Interviewer: What is the target?

Designer: A bacterial phosphopantetheine-binding protein, or possibly one domain of it.

Interviewer: And the site?

Designer: A largely helical surface with adjoining loops, mixing hydrophobic and acidic side chains. All structures and outcomes here are computed predictions, untested by experiment.

Interviewer: The target sequence is MSDTTLSEFTLEDLKRVLLAAAGAPDGAGLDGDILDLSFEDLGYDSIALLETVGHVERERGLSLEDSVVAEANTPRLFLEFVNGTVPVARAS

The starting minibinder, 82 residues long, is GPPVAEIDLDIVRLGDDEYYVTLTLFDRRTGRARRLRGPKTRASAMRIIEAAYAFVGERPPDVRELLRRPRRRIRLVRRARQ

A model of the two together, with the target as the first chain:
């Protein structure tokens, strides 16, 4: 990954945004391989996801599909929604 | 099961693409409240409504129909699983 200014949204970006928008979860937090753990298992409800989506949209100038909160149940799915919504060339 | 949290939604239509939305989440187990409110676009209001229904584990109604009304008040209850 040699491109430095691409709008690719990474797992580390998601961790940062989750903490900023919804706060730390109970327990071990976001350490380790969380890609396929459900957000609920990580301690985040749909309202926390709503706040996270809003943060991502503001930060990246994106308009995510309305269904993202209901359908992106894991970090992997969330990353796919974000990265699939706007091609890199359109991201602000 | 017994109620563990409640959401109160108040949605006021201010124009074609402008709503004033208040979502208050009461957690009965901790006694804490979380609130999200302010002017929202139609798309944001739809997402807020859908997130509220998902929080309580219910399927939302036709949200576009909901937003046609000048004002909508909705109370949702999350229950513990038995």
């Amino acid at each position: 990954m040699s491109d430095t200014t691409l709008s690719e949204f990474t797992l580390e970006d998601l961790k940062r945004v989750l903490l900023a928008a919804a706060g730390a979860p109970d327990g071990a937090g976001l350490d380790g391989d969380i890609l396929d753990l459900s957000f609920e298992d990580l301690g985040y409800d749909s309202i926390a996801l709503l706040e996270t989506v809003g943060h991502v949209e503001r930060e990246r100038g994106l308009s995510l599909e309305d269904s993202v909160v209901a359908e992106a149940n894991t970090p992997r799915l969330f990353l796919e929604f974000v990265n699939g919504t706007v091609p890199v060339a359109r991201a602000s | 099961g017994p109620p563990v949290a409640e959401i109160d939604l108040d949605i006021v239509r201010l124009g074609d693409d402008e709503y004033y939305v208040t979502l208050t989440l009461f957690d009965r187990r901790t006694g804490r409240a979380r609130r999200l409110r302010g002017p929202k676009t139609r798309a944001s209001a739809m997402r807020i409504i859908e997130a509220a229904y998902a929080f309580v584990g219910e399927r939302p109604p036709d949200v576009r129909e909901l937003l046609r009304r000048p004002r909508r008040r909705i109370r949702l209850v999350r229950r513990a699983r038995q």

How do they meet?

Designer: Mostly through the binder's first helix. Its R47 pairs with target E57, while I48, A51 and F55 cover target S46, I47 and L50. From a strand, binder R34 reaches target D45.

Interviewer: The first step is S44E, in that helix. What happens?

Designer: Predicted affinity decreases. Binder S44 has no steady contact, yet with glutamate the complex becomes uncertain. An acidic surface may repel the added charge.

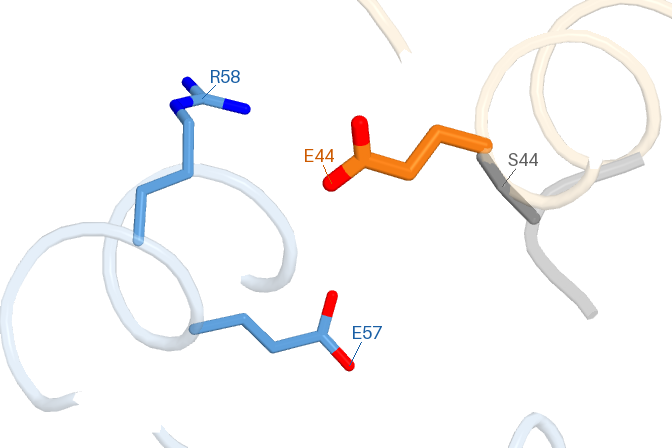
S44E near target E57 and R58, with the old side chain gray, the new one orange and target residues blue. Throughout, dashed lines are the polar contacts of just the one model drawn; some don't hold up in repeat predictions, and the text doesn't count them.

Interviewer: What about L25V + R34Y, in the second and third strands?

Designer: Predicted binding is reduced, and no reliable pose emerges. Binder L25 only grazes target I47, but R34 forms a salt bridge with D45 that tyrosine cannot. Either mutation could be responsible.

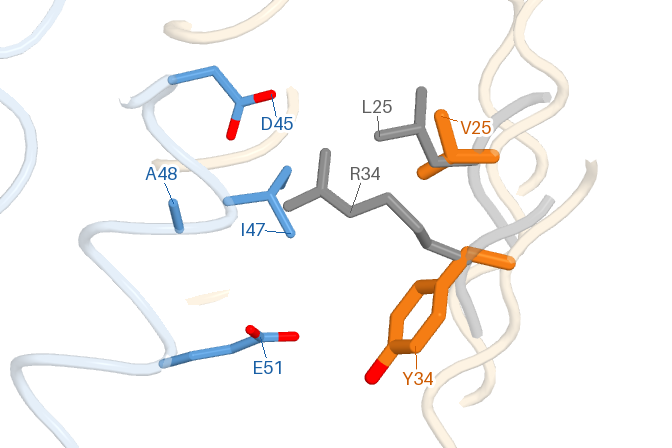
L25V + R34Y with target D45, I47 and E51.

Interviewer: And E50Q + A52L, in the helix?

Designer: The modelled interface deteriorates, leaving the binder's placement unclear. The original residues merely brush target D66 and I47, so their contacts don't explain it.

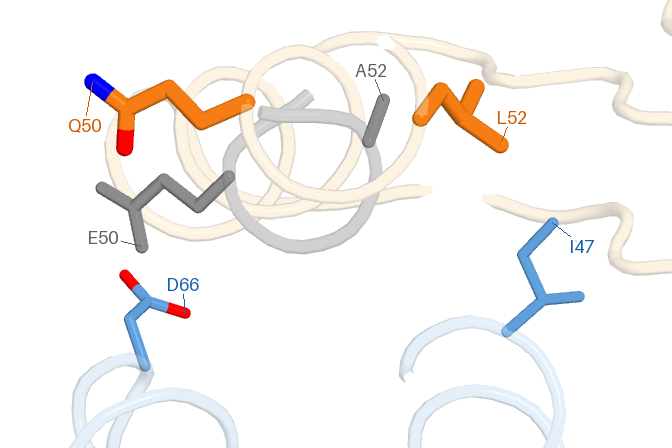
E50Q + A52L with target I47 and D66.

Interviewer: How does L25I + R34L fare?

Designer: Predicted affinity decreases, with no dependable pose. Leucine cannot replace the arginine's charge pairing with target D45, though L25I may also contribute.

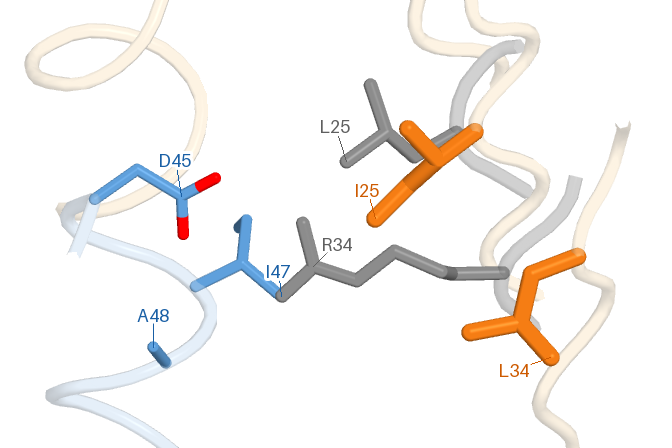
L25I + R34L with target D45, I47 and A48.

Interviewer: Next is R47F + F55K, both in the helix.

Designer: Predicted binding is essentially unchanged, so the parent sequence stays. Binder F47 retains packing on target L50 but gives up the E57 salt bridge, while K55 gains one with D45. The pose shifts, and new charge pairs with target D26 and D66 may offset the losses.

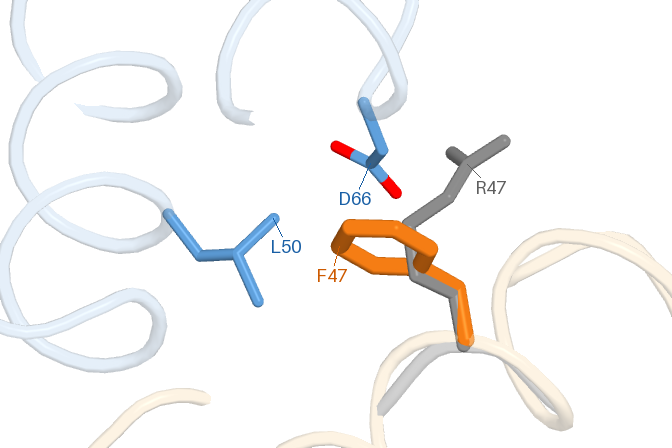
R47F with target L50 and D66.

Interviewer: What does S44Q + F55K do?

Designer: It reduces predicted binding and leaves the docking unresolved. The ring of binder F55, which lies against target D45 and I47, is gone. Lysine was tolerated alongside R47F, so context seems to matter.

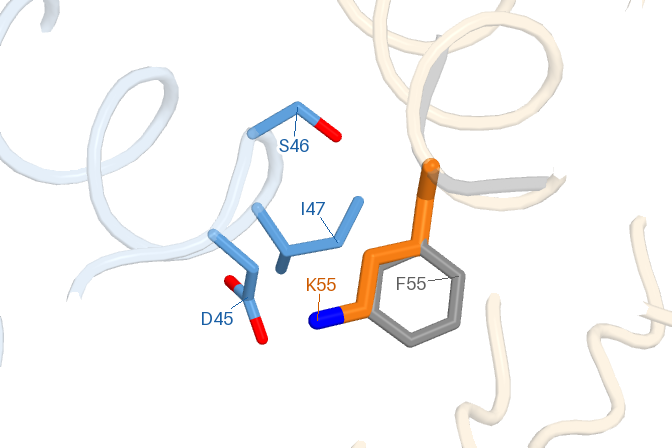
F55K with target D45, S46 and I47.

Interviewer: And L23F, in the second strand?

Designer: Predicted affinity decreases. Binder L23 hardly reaches target I47, and phenylalanine yields no credible pose. The ring might disturb the binder's own packing, but the contacts cannot say.

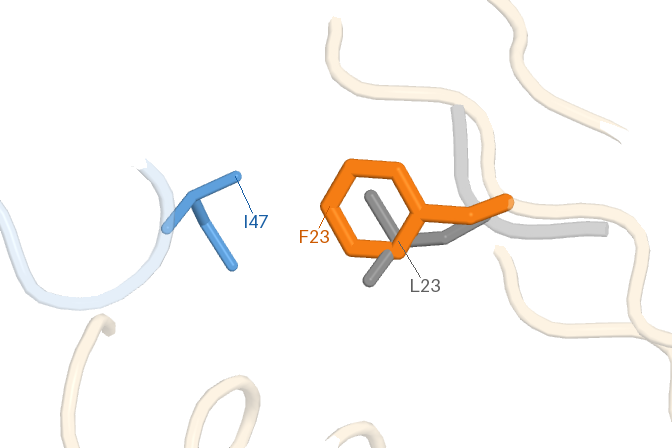
L23F with target I47.

Interviewer: Back in the helix, what about A51I + F55M?

Designer: The modelled interface deteriorates and the arrangement becomes doubtful. Binder A51 nestles against target S46 and L50, and both original residues hydrogen-bond to S46 through the backbone. A branched side chain may crowd that close approach.

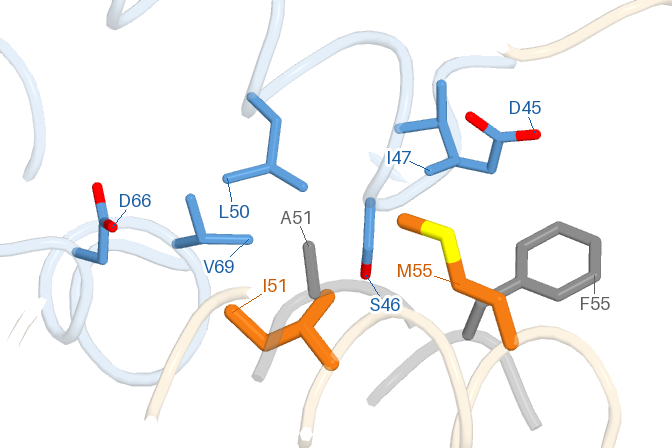
A51I + F55M with target S46, I47 and L50.

Interviewer: What comes of A54Y?

Designer: Predicted binding is reduced, without a settled pose. Binder A54 just skims target S46, and a rigid aromatic ring may not fit there.

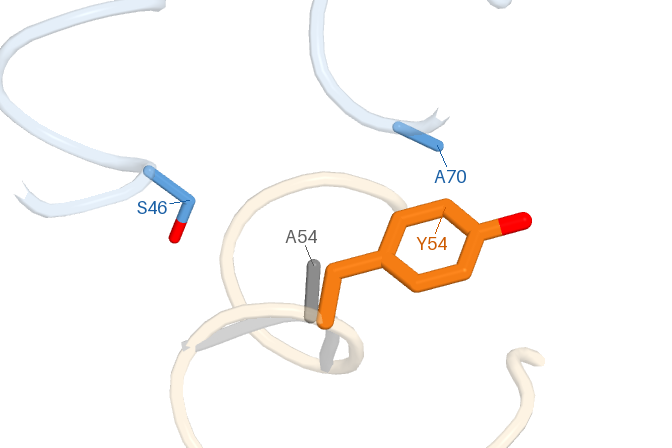
A54Y with target S46 and A70.

Interviewer: And A51L + A54Q?

Designer: Predicted affinity decreases, and the binder finds no clear position. Leucine enlarges the residue facing target S46 and L50, while glutamine adds a polar group nearby. Their effects cannot be separated.

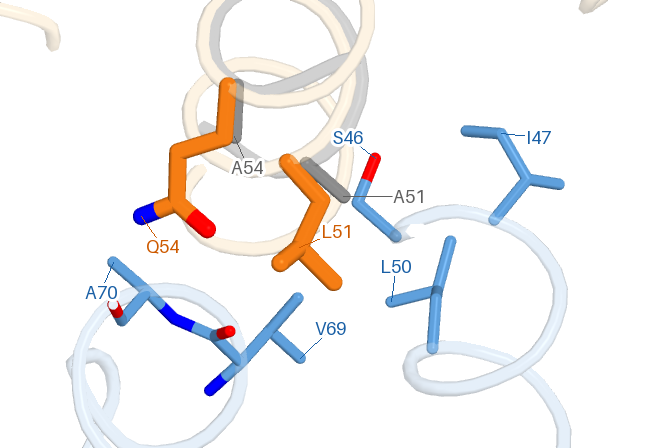
A51L + A54Q with target S46, L50, V69 and A70.

Interviewer: Now R34Y + A43Y, spanning strand and helix?

Designer: The modelled interface deteriorates, with no trustworthy pose. The arginine that pairs with target D45 is removed, and a large ring replaces an alanine that scarcely meets D66.

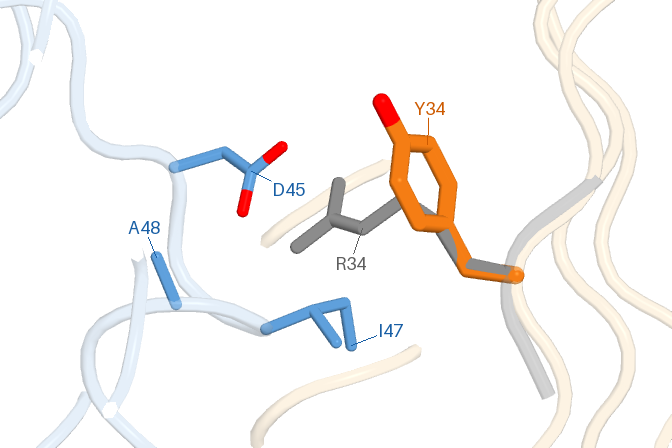
R34Y with target D45, I47 and A48.

Interviewer: How about M46R + A54L, in the helix?

Designer: Predicted affinity increases greatly. Both original residues made only glancing contact. Now binder R46 forms a salt bridge with target D66, and L54 packs against S46, V69 and A70. Charge meets opposite charge and leucine covers a hydrophobic patch, apparently outweighing a little lost packing at binder R47 and A51. The pair shares the credit and enters the parent sequence.

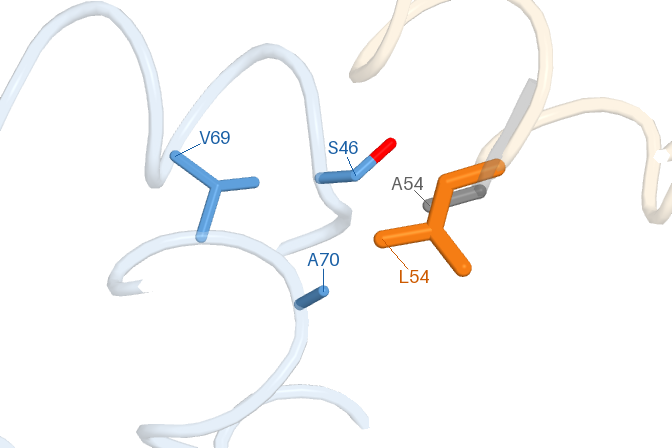
A54L with target S46, V69 and A70.

Interviewer: On that parent, what does A51Y + F55V do?

Designer: Predicted binding is sharply reduced. Binder Y51 spreads over target S46, I47 and L50, but its backbone hydrogen bond disappears and V55 makes no steady contact. The pose shifts, taking L54 off S46. Probably tyrosine displaces the helix, valine is too short, or both.

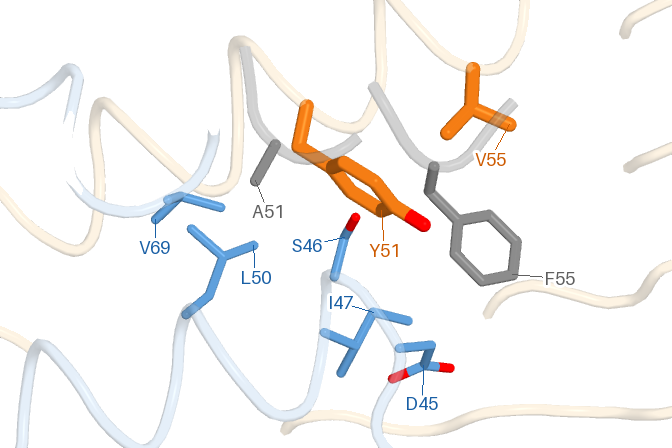
A51Y + F55V with target D45, S46, I47 and L50.

Interviewer: And R34Y + E50I?

Designer: The modelled interface improves, and both mutations join the parent sequence. Binder Y34 packs on target I47 and E51 and hydrogen-bonds to E51, while binder R32 takes over the D45 salt bridge. Binder I50 only brushes D66 and A70, but losing an acid there may ease repulsion. R34Y fared worse in its earlier pairings, so its value appears to depend on the surrounding sequence.

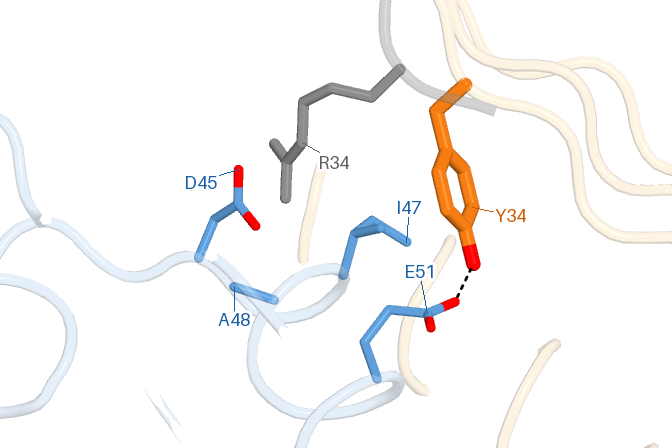
R34Y with target D45, I47 and E51.

Interviewer: What happens with R47K, in the helix?

Designer: Predicted binding is improved, so the parent sequence takes lysine. It keeps the salt bridge to target E57 and the hydrogen bond to the L64 backbone, and adds a salt bridge to D66. It trades packing on L50 for L64, while binder I50 now rests on V69. The compact charged tip seems to fit between the two acids.

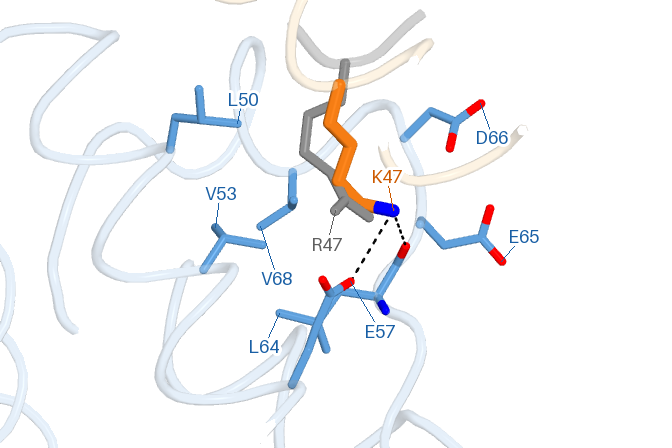
R47K with target V53, E57, L64 and D66.

Interviewer: Then R46M + F55K?

Designer: Predicted affinity decreases steeply, and the pose becomes unreliable. Methionine cannot form the salt bridge with target D66, and the aromatic cover over D45 and I47 goes too. Both losses plausibly matter.

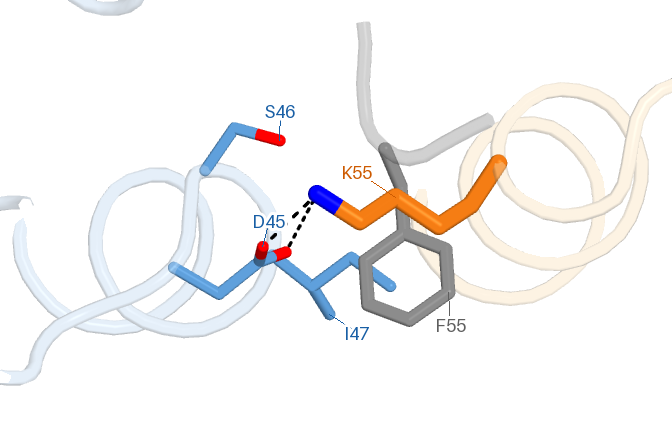
F55K with target D45, S46 and I47.

Interviewer: What about A51S + L54R?

Designer: The modelled interface deteriorates severely, with no convincing pose. Arginine brings charge to where binder L54 covers target V69 and A70, and serine adds a hydroxyl beside target L50. Polar groups probably suit these hydrophobic spots poorly.

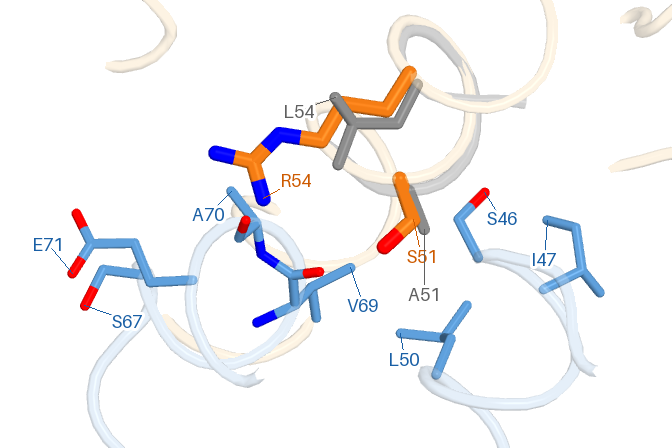
A51S + L54R with target S46, L50, V69 and A70.

Interviewer: And I7M, in the first strand?

Designer: Predicted binding stays about level, so it is not kept. Methionine packs on target I47, which isoleucine only grazes, but that contact brings no clear benefit.

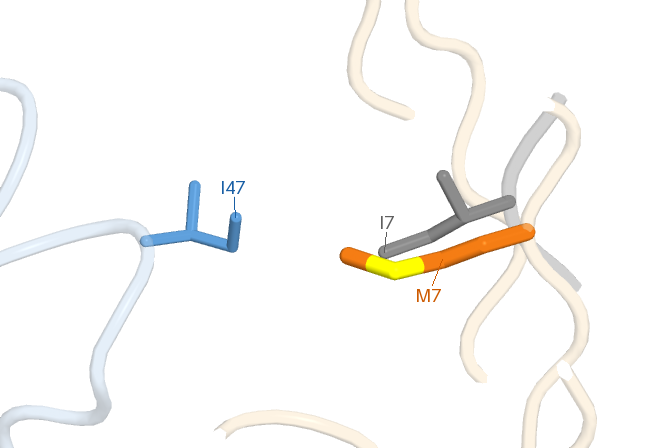
I7M with target I47.

Interviewer: What does R32K do, in the third strand?

Designer: It leaves predicted binding virtually unchanged, and arginine stays. Lysine preserves the salt bridge with target D45, and binder L25 gains packing on I47. Either positive side chain appears to serve.

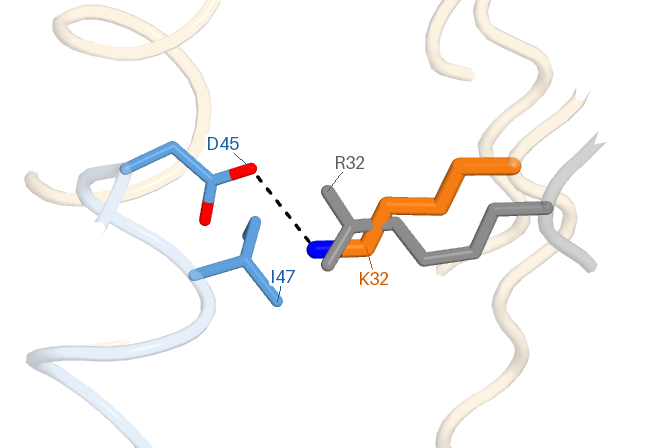
R32K with target D45 and I47.

Interviewer: Which design comes out best overall?

Designer: The one carrying R34Y + M46R + R47K + E50I + A54L. Its predicted binding is greatly improved over the start, with a confidently modelled interface. Its sequence is GPPVAEIDLDIVRLGDDEYYVTLTLFDRRTGRAYRLRGPKTRASARKIIIAAYLFVGERPPDVRELLRRPRRRIRLVRRARQ

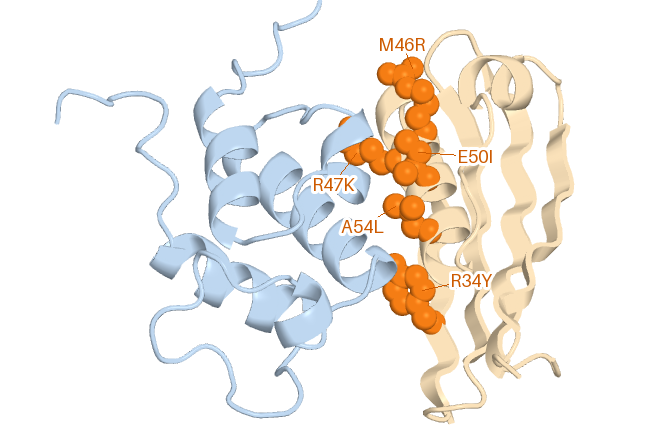
The final complex, with the target pale blue, the binder pale orange and side chains that differ from the start as orange spheres.

Interviewer: So what does this target want from a binder?

Designer: The predictions favor positive charges around a hydrophobic center. Binder R46 and K47 engage target D66 and E57, and arginine or lysine at binder position 32 meets D45. Between them, binder I48 and a small A51 sit on target L50, I50 and L54 cover V69, and F55 and Y34 cover I47, with Y34 also hydrogen-bonding to E51.

They disfavor glutamate at binder position 44, phenylalanine at 23 and tyrosine at 54. With less certainty, because those mutations came in pairs, they also argue against replacing A51, putting polar side chains at 54, giving up the ring at 55, or leaving target D45 or D66 without a positive partner.